This target is a carbon monoxide dehydrogenase from an unclassified member of the Thermoplasmatales, and the sequence shown may be only one domain of it. Enzymes of this name oxidise carbon monoxide to carbon dioxide. The binder is a nanobody of 123 residues.

Target sequence: MQFNGEFEVAAPIKEVYSFLSDIDKIIAIIPDLLSVEKIDANSSRLSVKAGLSFIKGKFNLLFEIKDRKEDDSVAVSARGSGSGSSLDLKASYALRPVDAGKTAVSWNVEMTMGGMVASMGSRVLNGAAEKYIKTLTASFQRSFEDGTKQ

Starting nanobody: QVQLQESGGGLVQAGGSLRLSCTASGRTEYIIVMGWFRQAPGKEREFVATVSRNSGSTDYADSVKGRFTISRDNAKNTVYLQMNSLKPEDTAVYYCAAKDVRTTGRPDEFAYWGQGTQVTVSS

Co-folded model of the target and the binder:
Amino acid sequence: MQFNGEFEVAAPIKEVYSFLSDIDKIIAIIPDLLSVEKIDANSSRLSVKAGLSFIKGKFNLLFEIKDRKEDDSVAVSARGSGSGSSLDLKASYALRPVDAGKTAVSWNVEMTMGGMVASMGSRVLNGAAEKYIKTLTASFQRSFEDGTKQ
Amino acid sequence: QVQLQESGGGLVQAGGSLRLSCTASGRTEYIIVMGWFRQAPGKEREFVATVSRNSGSTDYADSVKGRFTISRDNAKNTVYLQMNSLKPEDTAVYYCAAKDVRTTGRPDEFAYWGQGTQVTVSS
């Protein structure tokens, strides 16, 4: 499955890059994040609650920042399993200044799901993924609305 | 660094209700989960409830399901524990706890703890 889009954040490009390149800040906005085991600056093992209303339990994911290009882009991956299902996700975020206080973020997500969740059909999976992405995007934008007091 | 401050404890008769509050201050942007634990005299600390900061998803100990409700107000960095149908067995010091994404160690470990607030349920 593949998803892409663009959104703007009310922050300079250096500040947006600093957020996306900091694994702790990225993972802190993940919905339903239950626990974190830090491995190093580029990787953490996450426990997240399942994102579908009829699937209960936890997913255990290895989250990694795969690439960083200063003030330009960040690439990440998440892979793991839980509740009889599996997930393999790759995402990239490309940054572009709009003006001195605003940055455009172009994103692309490639996702493969297996096991029980994959059997639910593409319509249900696409709907769940879109809702989750909207939640992440909103949380990301909010991180800059009140909190850039450095 | 994060500080947690509990309030709302007290003495209540069995069948009554109390509402606990916990406010986080300091570097709260890294907090992912907040919740409540309790410890009765001579017993180990036990899990009561948690809520995810970003989604509001909750989890409860079996002993409190249906009686206790955890909620959050992210704008105030505050979580609440509404405790209904209280029993003498609920008597304990209740601790607020928070998970921080930066904490090294076990995945289930809470990095920050409040000083606790006493809840006493009389029969």

The site centres on one continuous stretch of the target, Asp24 to Val36, which leaves a helix, crosses a loop (Ile30 to Leu33) and enters a strand. Phe19, Lys49, Lys58, Thr135, Ser139 and Ser143 lie around it. The surface is mixed: greasy side chains such as Ile27, Ile29 and Leu34 sit among charged ones such as Asp24, Lys25, Asp32 and Lys49.

Structures and outcomes here are all computed; no laboratory measurement of binding supports them. Nanobody residues are numbered straight along the chain, not by an antibody scheme. The model cannot place the starting nanobody on the target with any certainty.

## Lys99→Arg

Position 99 of the nanobody is in CDR3. If Lys99→Arg is made in the starting design, keeping the positive charge, does predicted binding change?

The variant is less likely to bind, by the model, so the starting design remains the current lead. Neither version can be placed reliably, so there are no contacts to explain the drop.

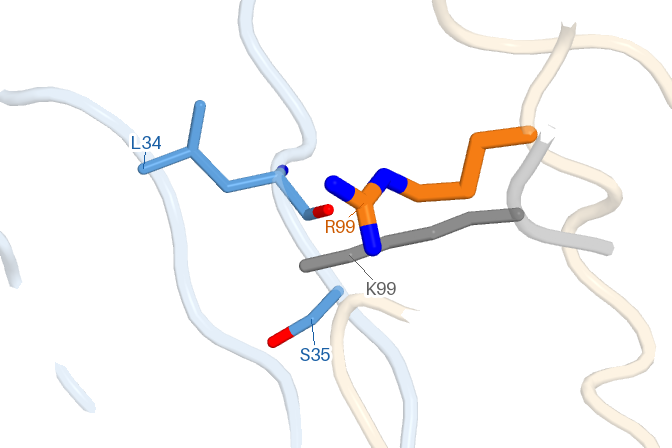
Lys99→Arg in close-up, with the old side chain in gray, the new one in orange and the target's Leu34 and Ser35 in blue. Throughout, dashed lines are the polar contacts of just the one model drawn; a bond that most other predictions lack is treated as absent in the text.

## Ser52→Leu

Position 52 is in CDR2. What happens when Ser52→Leu swaps a small polar side chain for a larger, greasy one?

Computed binding goes up, and the mutation is carried forward. The starting design offers no dependable contacts for Ser52, but the new Leu52 rests against the target's Asp32 and Leu34. A likely reason is that leucine gives Leu34 a greasy partner, which serine cannot.

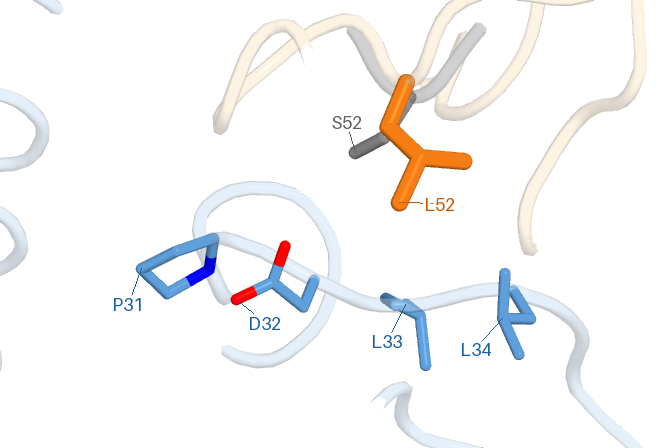
Ser52→Leu in close-up, with the target's Pro31, Asp32, Leu33 and Leu34.

## Val101→Arg

With Leu52 in place, Val101→Arg puts a long, charged side chain in CDR3. Can the interface take it?

The variant is far less likely to bind, by the model, and the current lead stands. In the lead, Val101 touches the target's Asp24, Ile27, Ala28 and Val36; with Arg101 the model finds no trustworthy placement. Three of those four neighbours are nonpolar, so a charge probably suits them poorly.

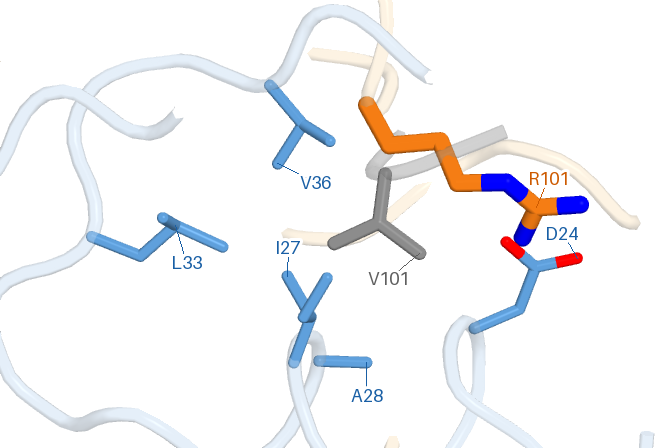
Val101→Arg in close-up, with the target's Asp24, Ile27, Ala28, Leu33 and Val36.

## Ser55→Lys

The target's loop carries an acid, Asp32. Does Ser55→Lys, which adds a positive charge to CDR2, help?

Computed binding falls sharply, and the mutation is dropped. Ser55 lies against the target's Pro31, bonds to its backbone through both side chain and backbone, and hydrogen-bonds to Asp32. The lysine variant has no reliable placement. Lysine is much larger than serine, and may simply not fit where serine does.

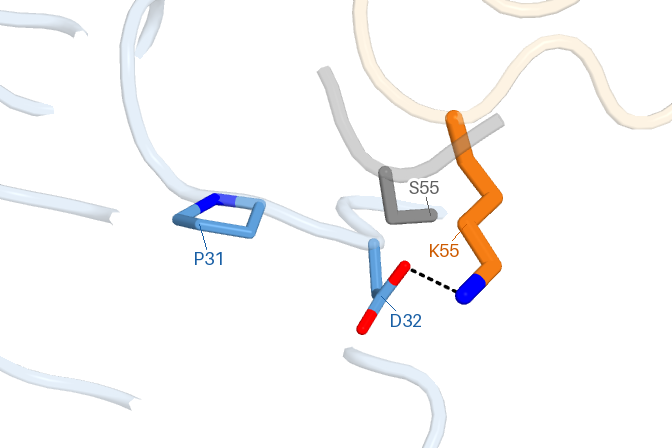
Ser55→Lys in close-up, with the target's Pro31 and Asp32.

## Ser57→Pro

Also in CDR2, Ser57→Pro removes a hydroxyl group. Does that matter?

By the model it matters a great deal: the variant is far less likely to bind, and the current lead is kept. Ser57 hydrogen-bonds to the target's Lys49, whereas the proline variant cannot be placed with confidence. Proline's side chain cannot form a hydrogen bond, which probably accounts for at least part of the loss.

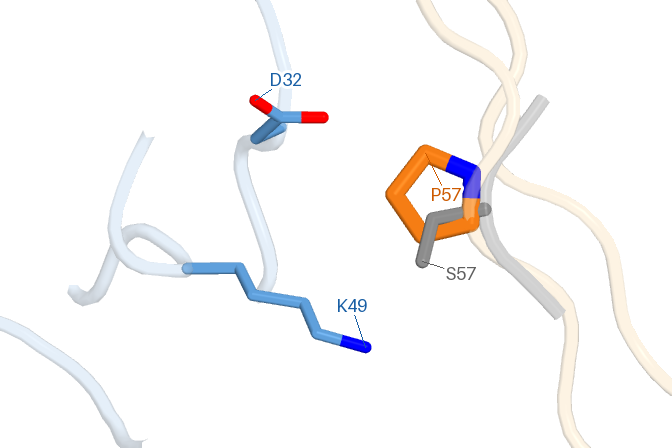
Ser57→Pro in close-up, with the target's Asp32 and Lys49.

## Leu52→Phe

If leucine suits position 52, would something bigger suit it better? Leu52→Phe asks exactly that.

No: computed binding drops by a large margin, and Leu52 stays. Leucine's contacts with the target's Asp32 and Leu34 give way to a variant without a credible placement. Phenylalanine is greasy too, so its greater bulk is the likelier problem.

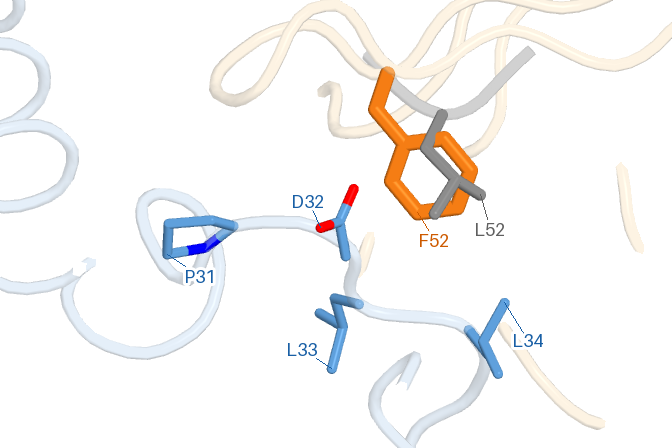
Leu52→Phe in close-up, with the target's Pro31, Asp32, Leu33 and Leu34.

## Asn54→Phe

Asn54→Phe trades a polar CDR2 side chain for an aromatic one. Does the greasy part of the site reward it?

Far from it: the variant is much less likely to bind, by the model, and is not kept. Asn54 hydrogen-bonds to the target's backbone at Ala28 and Ile30 and lies against Ile29, Ile30 and Pro31. No sure placement survives the change. Phenylalanine's side chain cannot make those hydrogen bonds, a plausible cause of the fall.

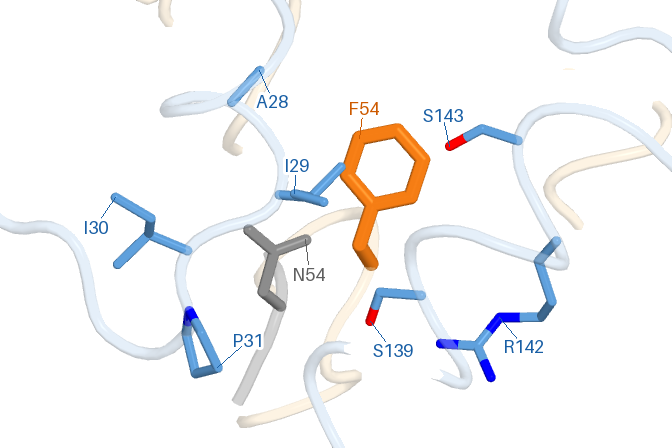
Asn54→Phe in close-up, with the target's Ala28, Ile29, Ile30, Pro31, Ser139, Arg142 and Ser143.

## Arg102→Phe

In CDR3, Arg102→Phe gives up a positive charge for an aromatic ring. Is that a good exchange?

It is, by a wide margin: computed binding goes up strongly, and Phe102 joins the current lead. Yet the contacts do not explain why. Arg102 and Phe102 both touch the target's Asp24, a residue that would seem to favour arginine's charge, and the neighbouring Val101 even loses its own contact with Asp24.

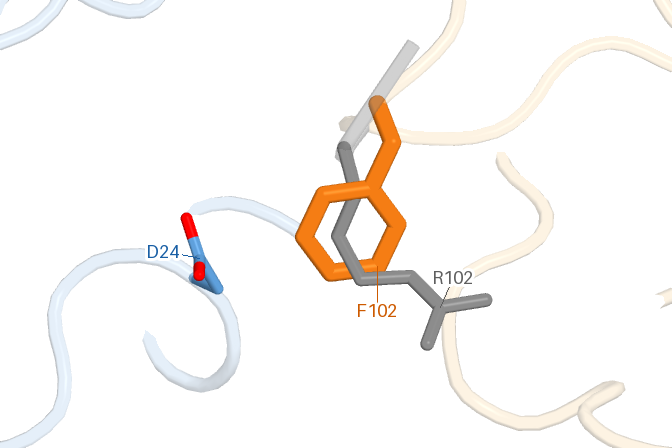
Arg102→Phe in close-up, with the target's Asp24.

## Val101→Ile

Val101→Ile adds a single carbon to a greasy CDR3 side chain. Does the extra size help?

Predicted binding is about the same, so valine stays. Ile101 keeps the contacts with the target's Ile27, Ala28 and Val36 and adds Asp24, while the nanobody's Leu52 gains Lys49. These extra contacts bring no clear benefit. Both side chains are nonpolar and similar in size, which fits the even result.

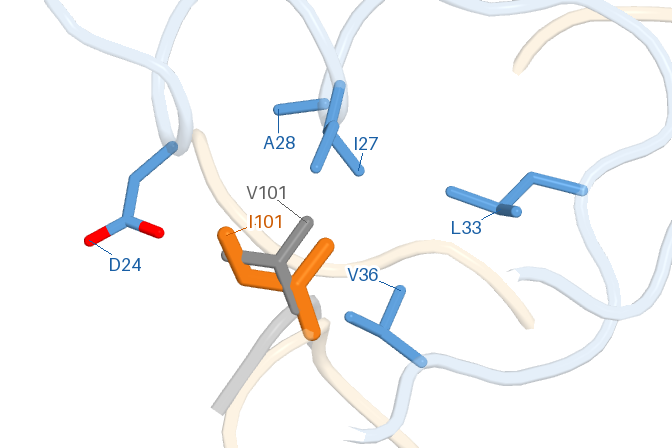
Val101→Ile in close-up, with the target's Asp24, Ile27, Ala28, Leu33 and Val36.

## Ser55→Lys, with Phe102 present

The current lead now carries Phe102. Does Ser55→Lys fare differently in this setting?

It does not: computed binding again falls steeply, and serine is retained. In this lead Ser55 touches the target's Pro31 and hydrogen-bonds to Asp32; the lysine variant once more lacks a dependable placement. Size remains the likely obstacle, since lysine's charge should, if anything, suit Asp32.

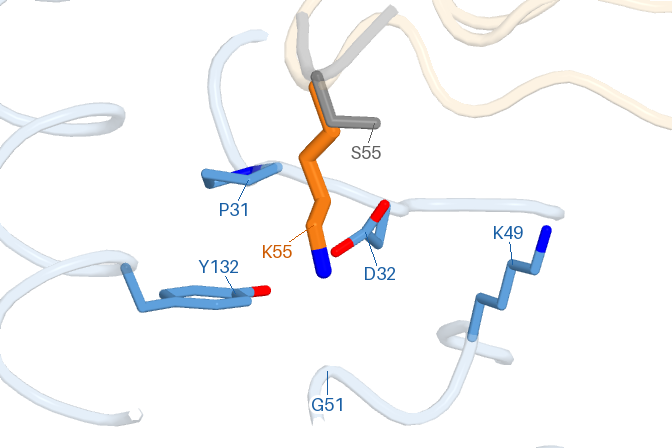
Ser55→Lys laid onto the earlier design's pose, with the target's Pro31, Asp32, Lys49, Gly51 and Tyr132.

## Leu52→Ser

Leu52→Ser restores the original residue in the improved background. Is leucine still needed?

It seems so, as the variant is less likely to bind, by the model, and leucine is kept. Leu52's contacts with the target's Asp32 and Leu34 are replaced by a hydrogen bond from Ser52 to the backbone of Asp32. Nearby, Ser57 exchanges its hydrogen bond to Lys49 for one to Asp32, and Asn54 loses Ile30. The new polar bonds apparently do not make up for the lost greasy contact.

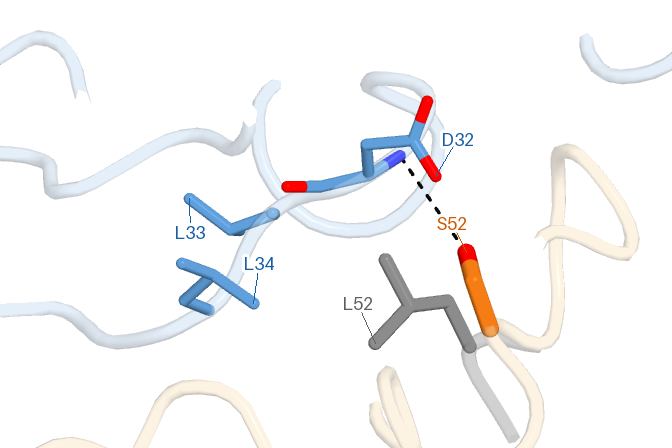
Leu52→Ser in close-up, with the target's Asp32, Leu33 and Leu34.

## Leu52→Val

Valine is greasy like leucine but smaller. Is Leu52→Val close enough?

Not quite: computed binding goes down, and the current lead is unchanged. Val52 still touches the target's Asp32 but no longer reaches Leu34, probably because it is shorter. The nanobody's Ser55 shifts its contact from Pro31 to Asp32, Ser57 swaps its bond to Lys49 for one to Asp32, and Asn54 loses Ile30.

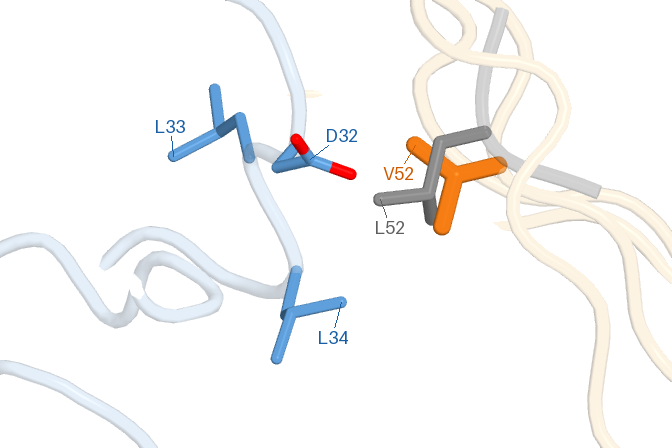
Leu52→Val in close-up, with the target's Asp32, Leu33 and Leu34.

## Tyr30→Met

Position 30 is in CDR1. Can a flexible, greasy side chain replace the aromatic one in Tyr30→Met?

The variant is less likely to bind, by the model, and tyrosine stays. Tyr30 touches the target's Asp24 and Lys25; Met30 keeps Asp24 but trades Lys25 for Ala28. Methionine lacks tyrosine's ring and hydroxyl, either of which may matter beside two charged residues.

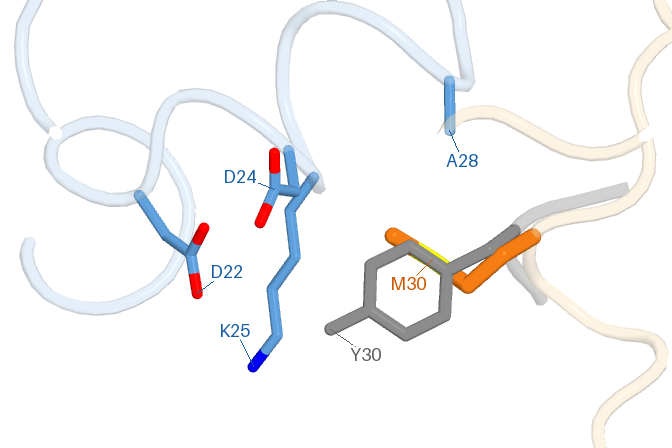
Tyr30→Met in close-up, with the target's Asp22, Asp24, Lys25 and Ala28.

## Tyr30→Val

What if the replacement is smaller still, as in Tyr30→Val?

Computed binding falls heavily, and the mutation is rejected. The contacts with the target's Asp24 and Lys25 have no reliable successor, because the model cannot settle where this variant sits. Valine also lacks the ring and hydroxyl, and is much smaller than tyrosine.

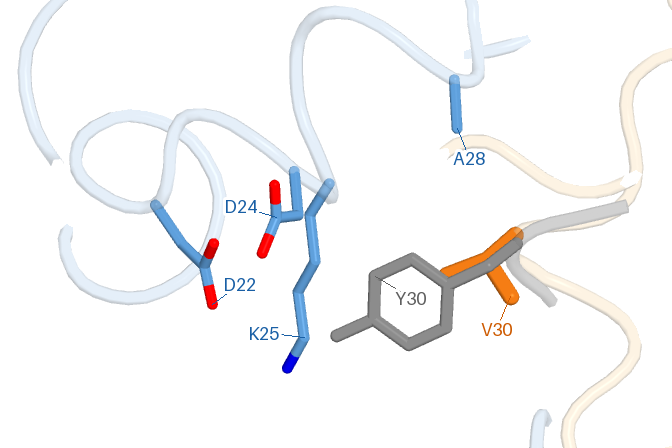
Tyr30→Val in close-up, with the target's Asp22, Asp24, Lys25 and Ala28.

## Tyr30→Ile

Does the slightly larger side chain of Tyr30→Ile do any better?

It too is far less likely to bind, by the model, and Tyr30 remains. As with valine, no convincing placement replaces tyrosine's contacts with the target's Asp24 and Lys25. All three greasy, non-aromatic substitutes lose ground here, which suggests that greasiness alone is not enough.

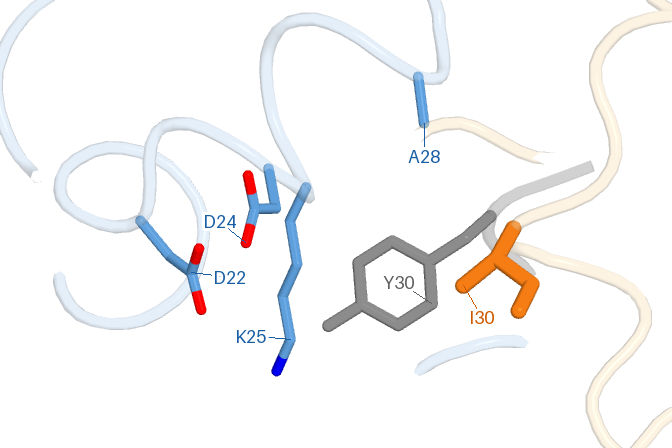
Tyr30→Ile in close-up, with the target's Asp22, Asp24, Lys25 and Ala28.

## Glu29→Phe

Next door in CDR1, Glu29→Phe replaces an acid with an aromatic ring. How does the site respond?

Computed binding goes up, and Phe29 enters the current lead. Glu29 has only a marginal contact with the target's Ala28, while Phe29 lies against Phe19, Lys25, Ala28 and Ile29. The nanobody's Leu52 also gains Lys49. A large greasy side chain probably suits this mostly nonpolar patch better than a charged one.

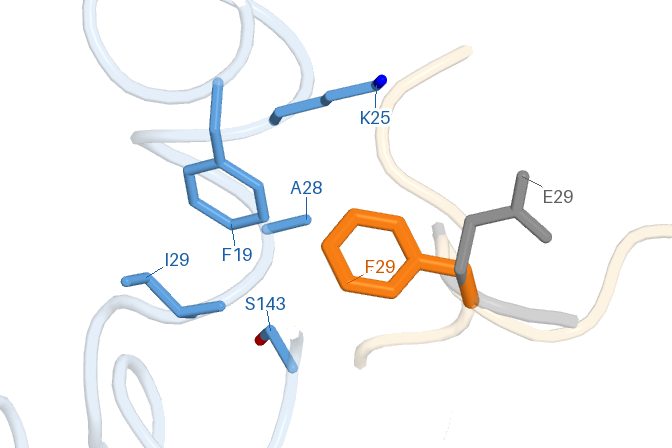
Glu29→Phe in close-up, with the target's Phe19, Lys25, Ala28, Ile29 and Ser143.

## Val33→Ile

Val33→Ile makes a small enlargement in CDR1. Is there anything to gain?

Nothing clear: predicted binding holds level, and valine is kept. Either residue rests against the target's Leu34, as might be expected of two similar greasy side chains.

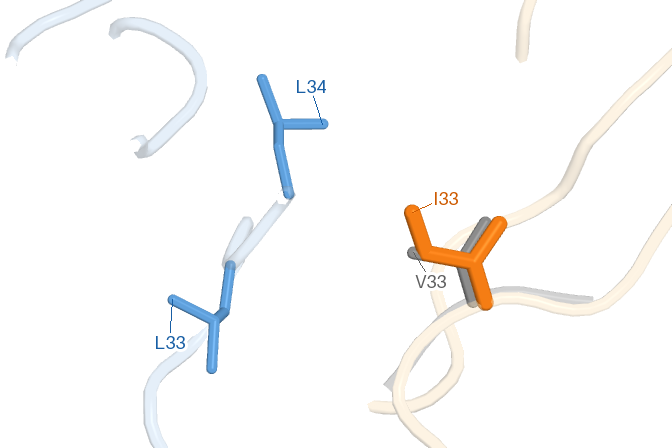
Val33→Ile in close-up, with the target's Leu33 and Leu34.

## Lys99→Arg, with Phe29, Leu52 and Phe102 present

Does Lys99→Arg behave as it did in the starting design?

This time the model sees no real difference, and lysine stays in the current lead. Lys99 hydrogen-bonds to the target's backbone at Leu34; Arg99 makes only faint contact with Leu34 and Ser35. The nanobody's Pro107 gains a contact with Ser35, which may offset the lost bond.

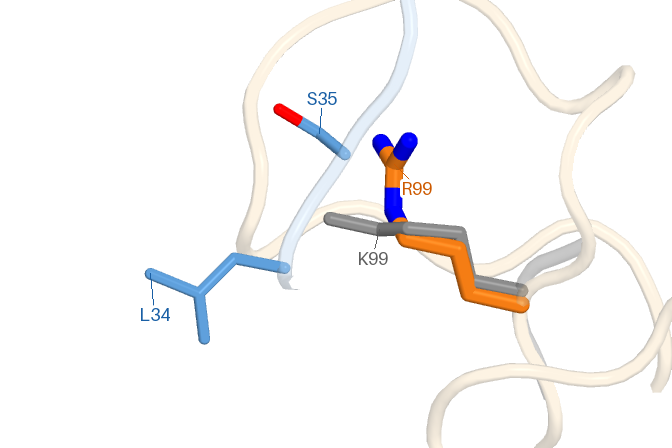
Lys99→Arg in close-up, with the target's Leu34 and Ser35.

## What this target wants from a binder

The best design overall combines Glu29→Phe + Ser52→Leu + Arg102→Phe. It is far more likely to bind than the starting design, by the model, and its placement is now confident.

Final nanobody: QVQLQESGGGLVQAGGSLRLSCTASGRTFYIIVMGWFRQAPGKEREFVATVLRNSGSTDYADSVKGRFTISRDNAKNTVYLQMNSLKPEDTAVYYCAAKDVFTTGRPDEFAYWGQGTQVTVSS

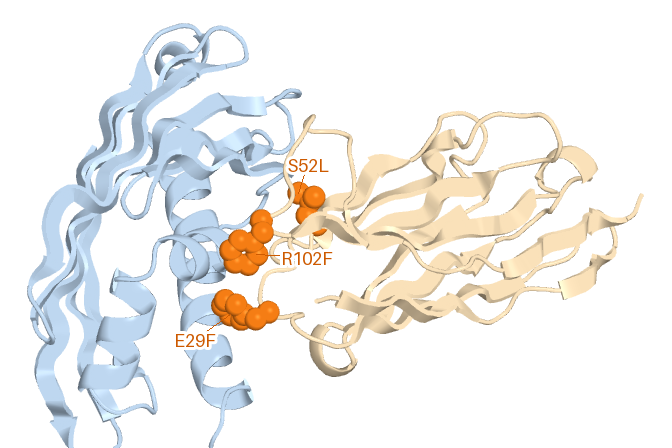
The whole final complex, with the target in pale blue, the nanobody in pale orange and the side chains that differ from the start as orange spheres.

The predictions favor greasy side chains of the right size against the target's nonpolar patches. Position 29 gains from phenylalanine over glutamate. Position 52 wants leucine: serine, valine and phenylalanine all do worse. Position 101 accepts valine or isoleucine but not arginine, and position 33 accepts valine or isoleucine.

Polar side chains matter in CDR2. The predictions favor keeping Asn54 for the target's backbone, Ser55 for Pro31 and Asp32, and Ser57 for Lys49. Phenylalanine, lysine and proline, respectively, are best avoided there.

Near Asp24, tyrosine at position 30 outdoes methionine, valine and isoleucine, and phenylalanine at 102 outdoes arginine, though the contacts leave that second gain unexplained. At position 99, lysine is the safer choice: arginine is worse in the starting design and equal in the later one. Opposite charges alone, then, are a poor guide to this site; size and greasy contact, with a few well-kept hydrogen bonds, appear to count for more.